The target was the NTR domain of mouse secreted frizzled-related protein 1: CPPCDNELKSEAIIEHLCASEFALRMKIKEVKKENGDKKIVPKKKKPLKLGPIKKKELKRLVLFLKNGADCPCHQLDNLSHNFLIMGRKVKSQYLLTAIHKWDKKNKEFKNFMKRMKNHEC

The starting binder was an antibody Fv: VH: QVQLVQSGAEVKKPGASVKVSCKASGYISLFYHIHWVRQAPGQGLEWMGRIDLQNGDTKYAPRLQDRVTMTRDTSTSTVYMELSSLRSEDTAVYYCARAFPYDPKSEWVWGQGTTVTVSS VL: DVVMTQSPLSLPVTLGQPASISCKSSQSLVDDDGDTLLNWFQQRPGQSPRRLIYKVSSRDSGVPDRFSGSGSGTDFTLKISRVEAEDVGVYYCMQTVQAPLTFGQGTRLEIK

Residues are numbered sequentially along each chain. Binder residues are marked HC (heavy chain) or LC (light chain), and unmarked residues belong to the target. All structures and binding outcomes were predicted computationally, and none was measured.

In the starting model, HC Phe31, HC Phe100 and HC Tyr102 covered a hydrophobic surface formed by Leu17, Leu48, Trp102, Met113 and Met116. The site was also rich in basic residues: the heavy chain met Lys49, Lys55 and Lys117, while CDR-L1 aspartates paired with Arg25, Lys44 and Lys104. Each variant was built on and compared with the reference, the best design up to that point.

## Variant 1: HC D103M

The HC D103M replacement gave a far looser predicted binder than the starting design. The CDR-H3 aspartate had rested against Met113, but with methionine the antibody could not be placed reliably. A hydrophobic neighbour was apparently too little reason to give up a negative charge at so basic a site.

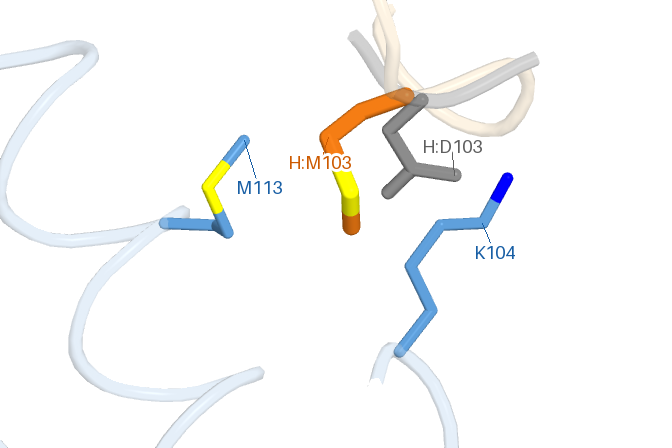
HC D103M with Lys104 and Met113, showing the old side chain in gray, the new in orange and target residues in blue. Dashes in these pictures mark polar contacts in a single prediction; some don't hold up in repeat predictions, and the text doesn't count them.

## Variant 2: HC A99G

For HC A99G, the verdict was likely better binding, and this variant became the reference. Neither residue made lasting contact with the target. Removing the methyl group may have let CDR-H3 settle more favourably.

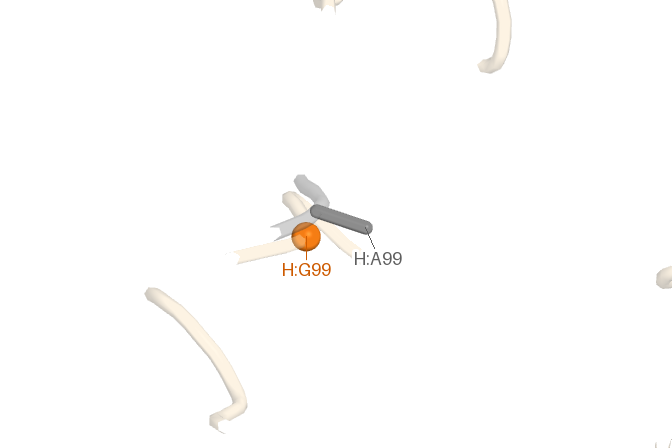
HC A99G, with no target residue near enough to be drawn.

## Variant 3: HC I34M and HC S106A

Predicted affinity after HC I34M and HC S106A was reduced. HC position 34, in CDR-H1, engaged the target with neither side chain, while HC Ala106 lay against Lys117, which the serine had only grazed. Elsewhere, HC Phe31 lost Leu48 and HC Ser29 lost Lys117. This variant alone could not separate the two replacements.

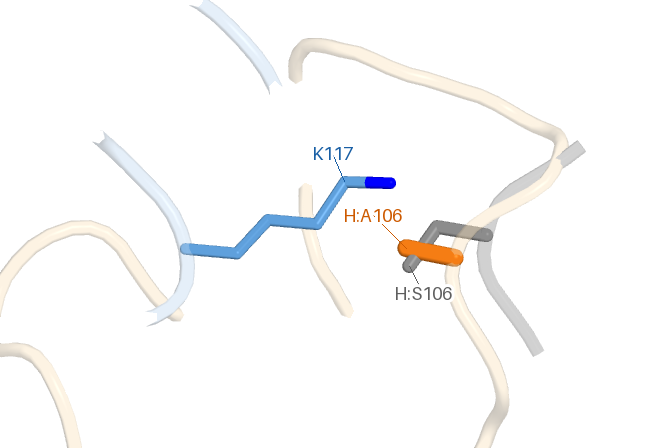
HC S106A beside Lys117.

## Variant 4: HC S106A

Evaluated alone, HC S106A produced a looser predicted binder than the reference. Alanine again met Lys117, and HC Asp103 gained a salt bridge to that lysine. However, HC Phe31 again lost Leu48, and HC Pro101 and HC Tyr102 parted from Lys46, losses that may have outweighed the local gain.

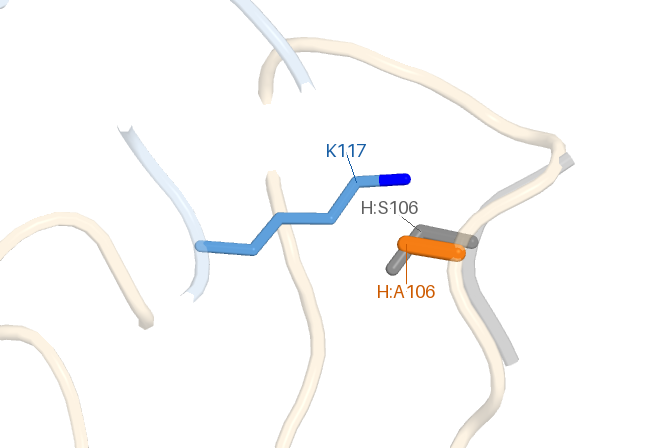
HC S106A and the neighbouring Lys117.

## Variant 5: HC K105D and HC S106A

Together, HC K105D and HC S106A were likely to give slightly better binding, and both were carried forward. HC Lys105 had lacked a stable partner, whereas the aspartate formed a salt bridge with Lys117, as did HC Asp103. HC Tyr27 meanwhile lost Asn118 and His119. Since the alanine alone had been unfavourable, the benefit was attributable to the charge reversal, which plausibly suited the lysine-rich surface.

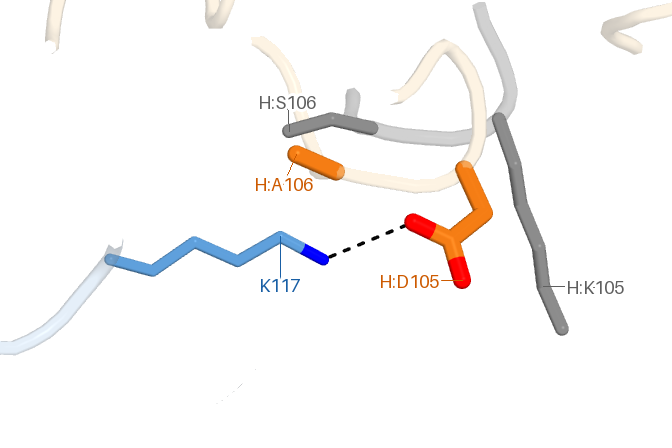
HC K105D and HC S106A with Lys117.

## Variant 6: HC S29W and HC N55W

Computed affinity after HC S29W and HC N55W was greatly reduced, and no dependable binding arrangement emerged. HC Ser29 had hydrogen-bonded to the Met116 backbone and touched Lys117 and His119, while HC Asn55 had skimmed Leu50. Tryptophan may have been too bulky at either position or both.

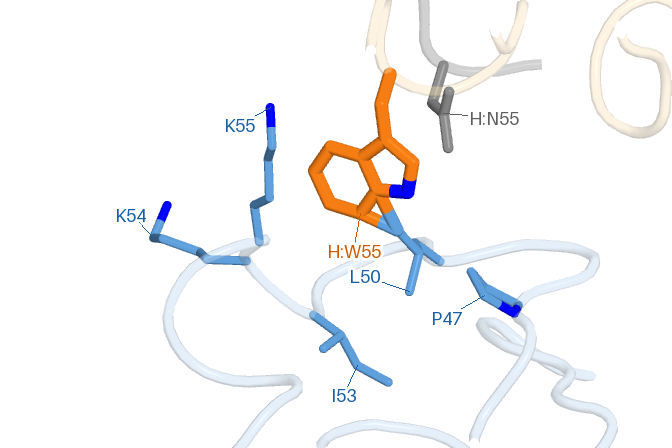
HC N55W with Pro47, Leu50, Ile53, Lys54 and Lys55.

## Variant 7: HC P104E

With HC P104E, the binder was predicted to be about as tight as the reference, which was retained. The proline had only brushed the target's Lys104, and glutamate found no steady partner. An extra acid near a lysine thus did not guarantee a salt bridge.

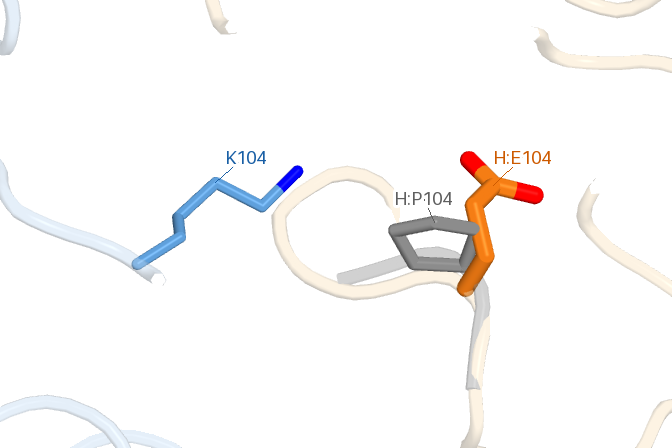
HC P104E with the target's Lys104.

## Variant 8: HC I34M

For HC I34M alone, the likely result was no change, and it was not kept. Neither side chain engaged the target, and contacts gained elsewhere brought no evident benefit. This supported HC S106A as the source of the decline in variant 3.

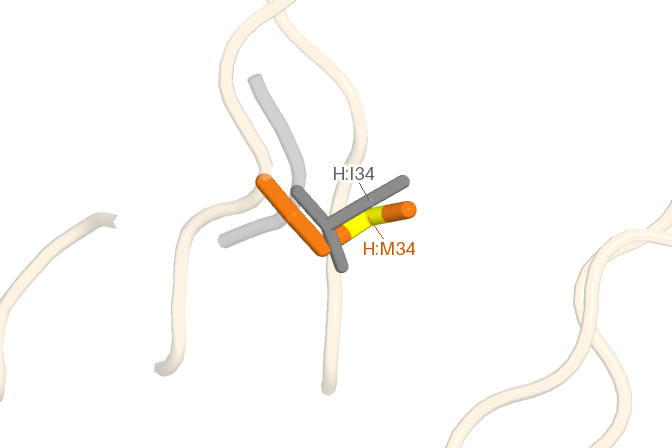
HC I34M, with no target residue within drawing distance.

## Variant 9: HC S29T and HC Y102I

Modelled affinity after HC S29T and HC Y102I fell sharply, leaving the complex without a reliable geometry. HC Tyr102 had contacted Lys46, Leu48, Trp102 and Met116 and hydrogen-bonded to the Pro47 backbone. Isoleucine lacks both the ring and the hydroxyl, a plausible cause, but threonine could also have disturbed the hydrogen bond from HC position 29 to Met116.

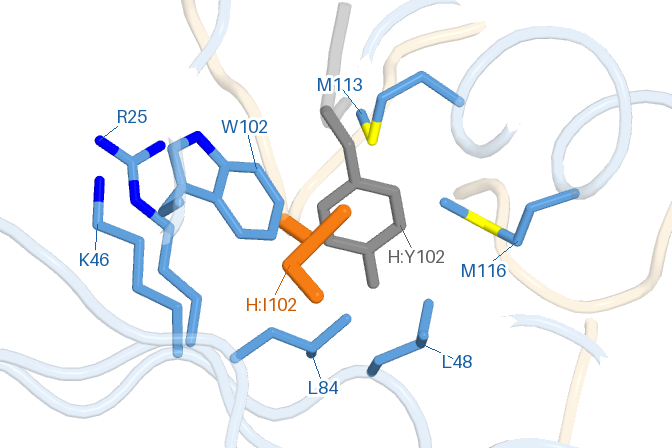
HC Y102I among target residues including Lys46, Leu48, Trp102 and Met116.

## Variant 10: LC Q98E

The LC Q98E replacement yielded a tighter predicted binder, which became the reference. This CDR-L3 position made no persistent target contact before or after, and the only gain was HC Asn55 settling against Leu50. Longer-range attraction to the basic site may have helped, although the contacts did not establish a cause.

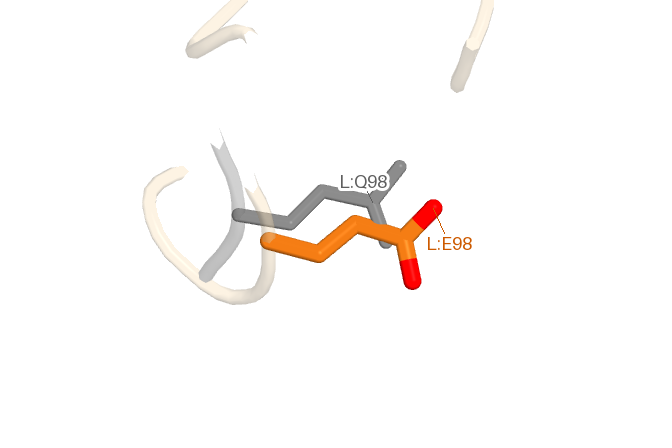
LC Q98E, with no target residue close enough to show.

## Variant 11: HC F31Y

For HC F31Y, the outcome was likely worse binding. Phenylalanine had touched Leu17, Leu48, Met116 and His119, whereas tyrosine kept only Leu17 and Met116, and CDR-H3 lost contacts with Lys46. The added hydroxyl was probably hard to accommodate on this largely nonpolar patch.

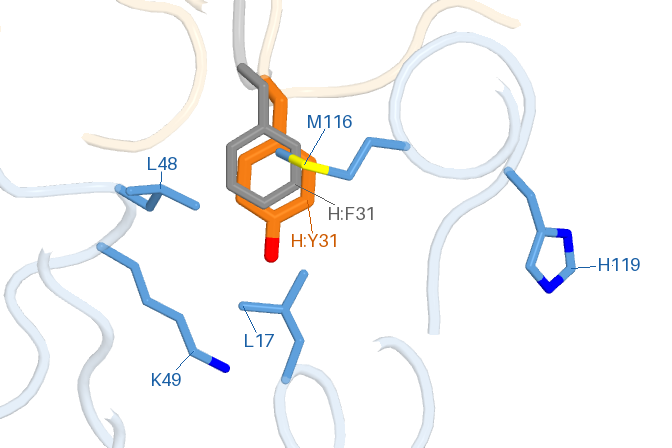
HC F31Y with Leu17, Leu48, Lys49, Met116 and His119.

## Variant 12: LC D33Y

Expected affinity after LC D33Y was much reduced, and the antibody's position became uncertain. The aspartate had formed salt bridges with both Arg25 and Lys104, which a large, neutral tyrosine could not reproduce. This suggested that the charge anchored CDR-L1.

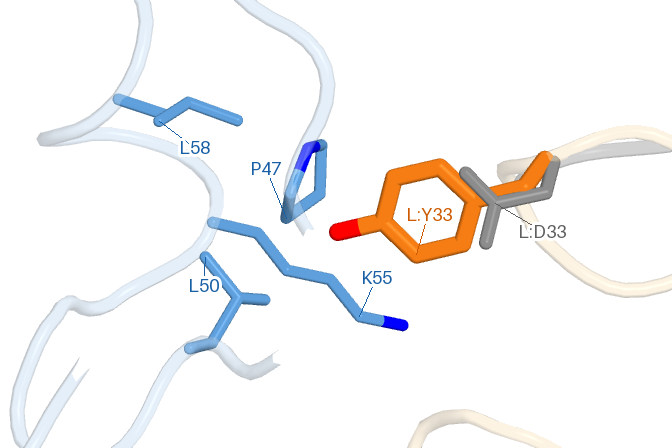
LC D33Y with Pro47, Leu50, Lys55 and Leu58, the old binder superimposed on the new pose.

## Variant 13: HC Q54R and LC D33V

Combining HC Q54R with LC D33V gave a far looser predicted binder, with no well-defined placement. Valine removed the same carboxylate as in variant 12, while arginine put a positive charge where glutamine had lain against Lys49. Losing the salt bridges may have sufficed, although repulsion could have contributed.

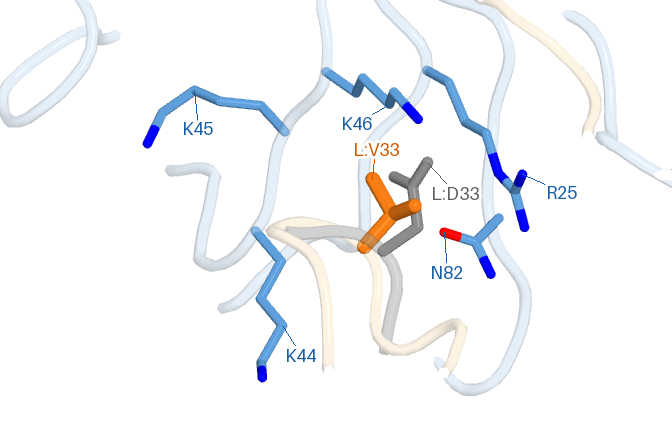
LC D33V with Arg25, Lys44, Lys45, Lys46 and Asn82, the old binder superimposed on the new pose.

## Variant 14: HC W108F

In brief, HC W108F meant likely worse binding. Neither ring held a steady target contact, yet HC Phe31 lost His119, HC Asn55 lost Leu50 and HC Asp57 no longer packed against Lys55. The tryptophan may have supported the heavy-chain loops from within the antibody.

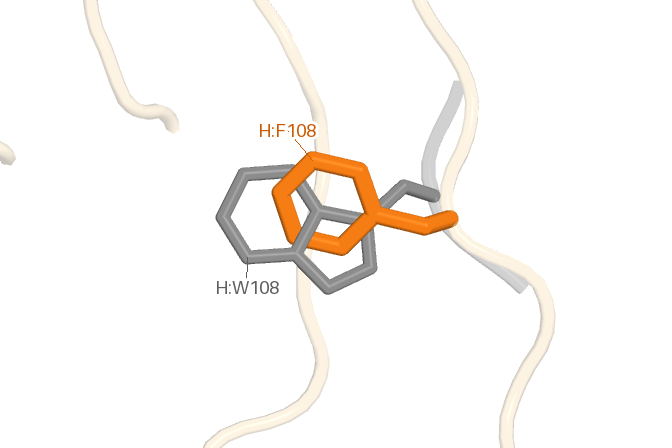
HC W108F, with no target residue near enough to appear.

## Variant 15: LC D32W

Predicted affinity after LC D32W was essentially unchanged, so the reference stood. Tryptophan exchanged the Lys44 salt bridge for packing against Arg25, Met26, Lys44, Lys45, Lys46 and Asn82, with a backbone hydrogen bond to the last. The broader contact was perhaps offset by the lost charge and by HC Phe31 withdrawing from Leu48 and His119.

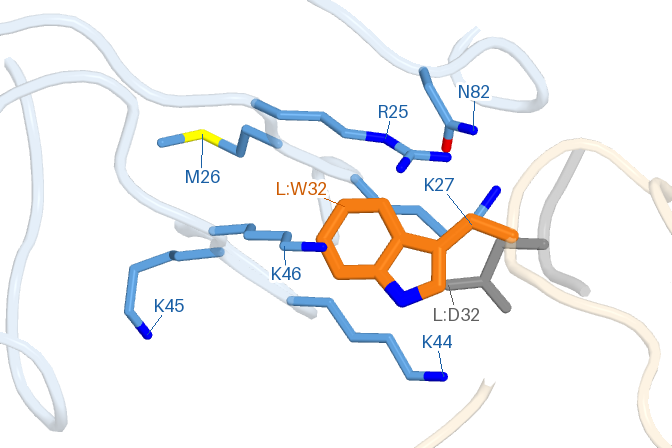
LC D32W among target residues including Arg25, Met26, Lys44, Lys46 and Asn82.

## Variant 16: HC N55D

With HC N55D, the modelled binder was about as tight as the reference and was not adopted. Asparagine had rested on Leu50, which aspartate scarcely reached, and the new charge found no partner. CDR-H1 gained hydrogen bonds to the target backbone, possibly balancing the loss of the LC Asp32 salt bridge and of the contact between HC Phe31 and His119.

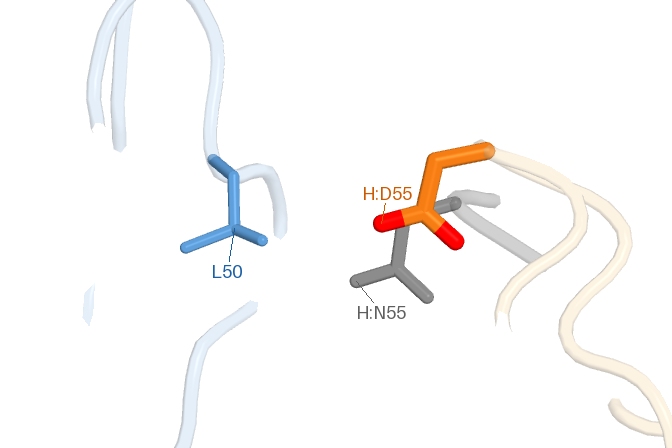
HC N55D beside Leu50.

## The resulting design and the needs of the site

The best design carried HC A99G, HC K105D, HC S106A and LC Q98E: VH: QVQLVQSGAEVKKPGASVKVSCKASGYISLFYHIHWVRQAPGQGLEWMGRIDLQNGDTKYAPRLQDRVTMTRDTSTSTVYMELSSLRSEDTAVYYCARGFPYDPDAEWVWGQGTTVTVSS VL: DVVMTQSPLSLPVTLGQPASISCKSSQSLVDDDGDTLLNWFQQRPGQSPRRLIYKVSSRDSGVPDRFSGSGSGTDFTLKISRVEAEDVGVYYCMQTVEAPLTFGQGTRLEIK

It was predicted to bind far better than the starting design, with moderate confidence in the modelled interface.

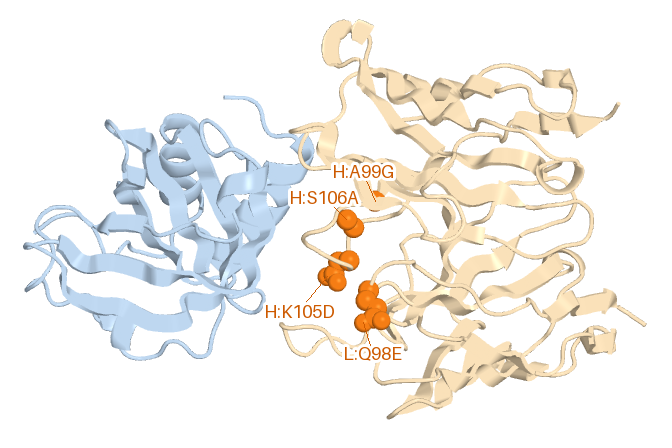
The final complex, with the target pale blue, the binder pale orange and side chains differing from the start as orange spheres.

The predictions favoured an aromatic centre with acidic surroundings. Phenylalanine at HC 31 and tyrosine at HC 102 covered the surface around Leu48 and Met116, joined by HC Phe100 and the small, hydrogen-bonding HC Ser29. Aspartate was preferred at LC 33, pairing with Arg25 and Lys104, and at HC 103, pairing with Lys117. HC Asp57 and LC Asp35 supplied further salt bridges but were never varied, whereas LC 32 also tolerated tryptophan.

Outside the direct contacts, the models favoured glycine at HC 99, tryptophan at HC 108 and glutamate at LC 98. Aspartate at HC 105 also helped, although its salt bridge was absent from the final model, while acids at HC 55 and HC 104 added nothing. The predictions argued against removing the anchoring aspartates, adding a hydroxyl at HC 31 or introducing HC Ala106 alone. Less certainly, because the evidence came from paired replacements, they also disfavoured bulk at HC 29 and HC 55, arginine at HC 54 and loss of the ring at HC 102.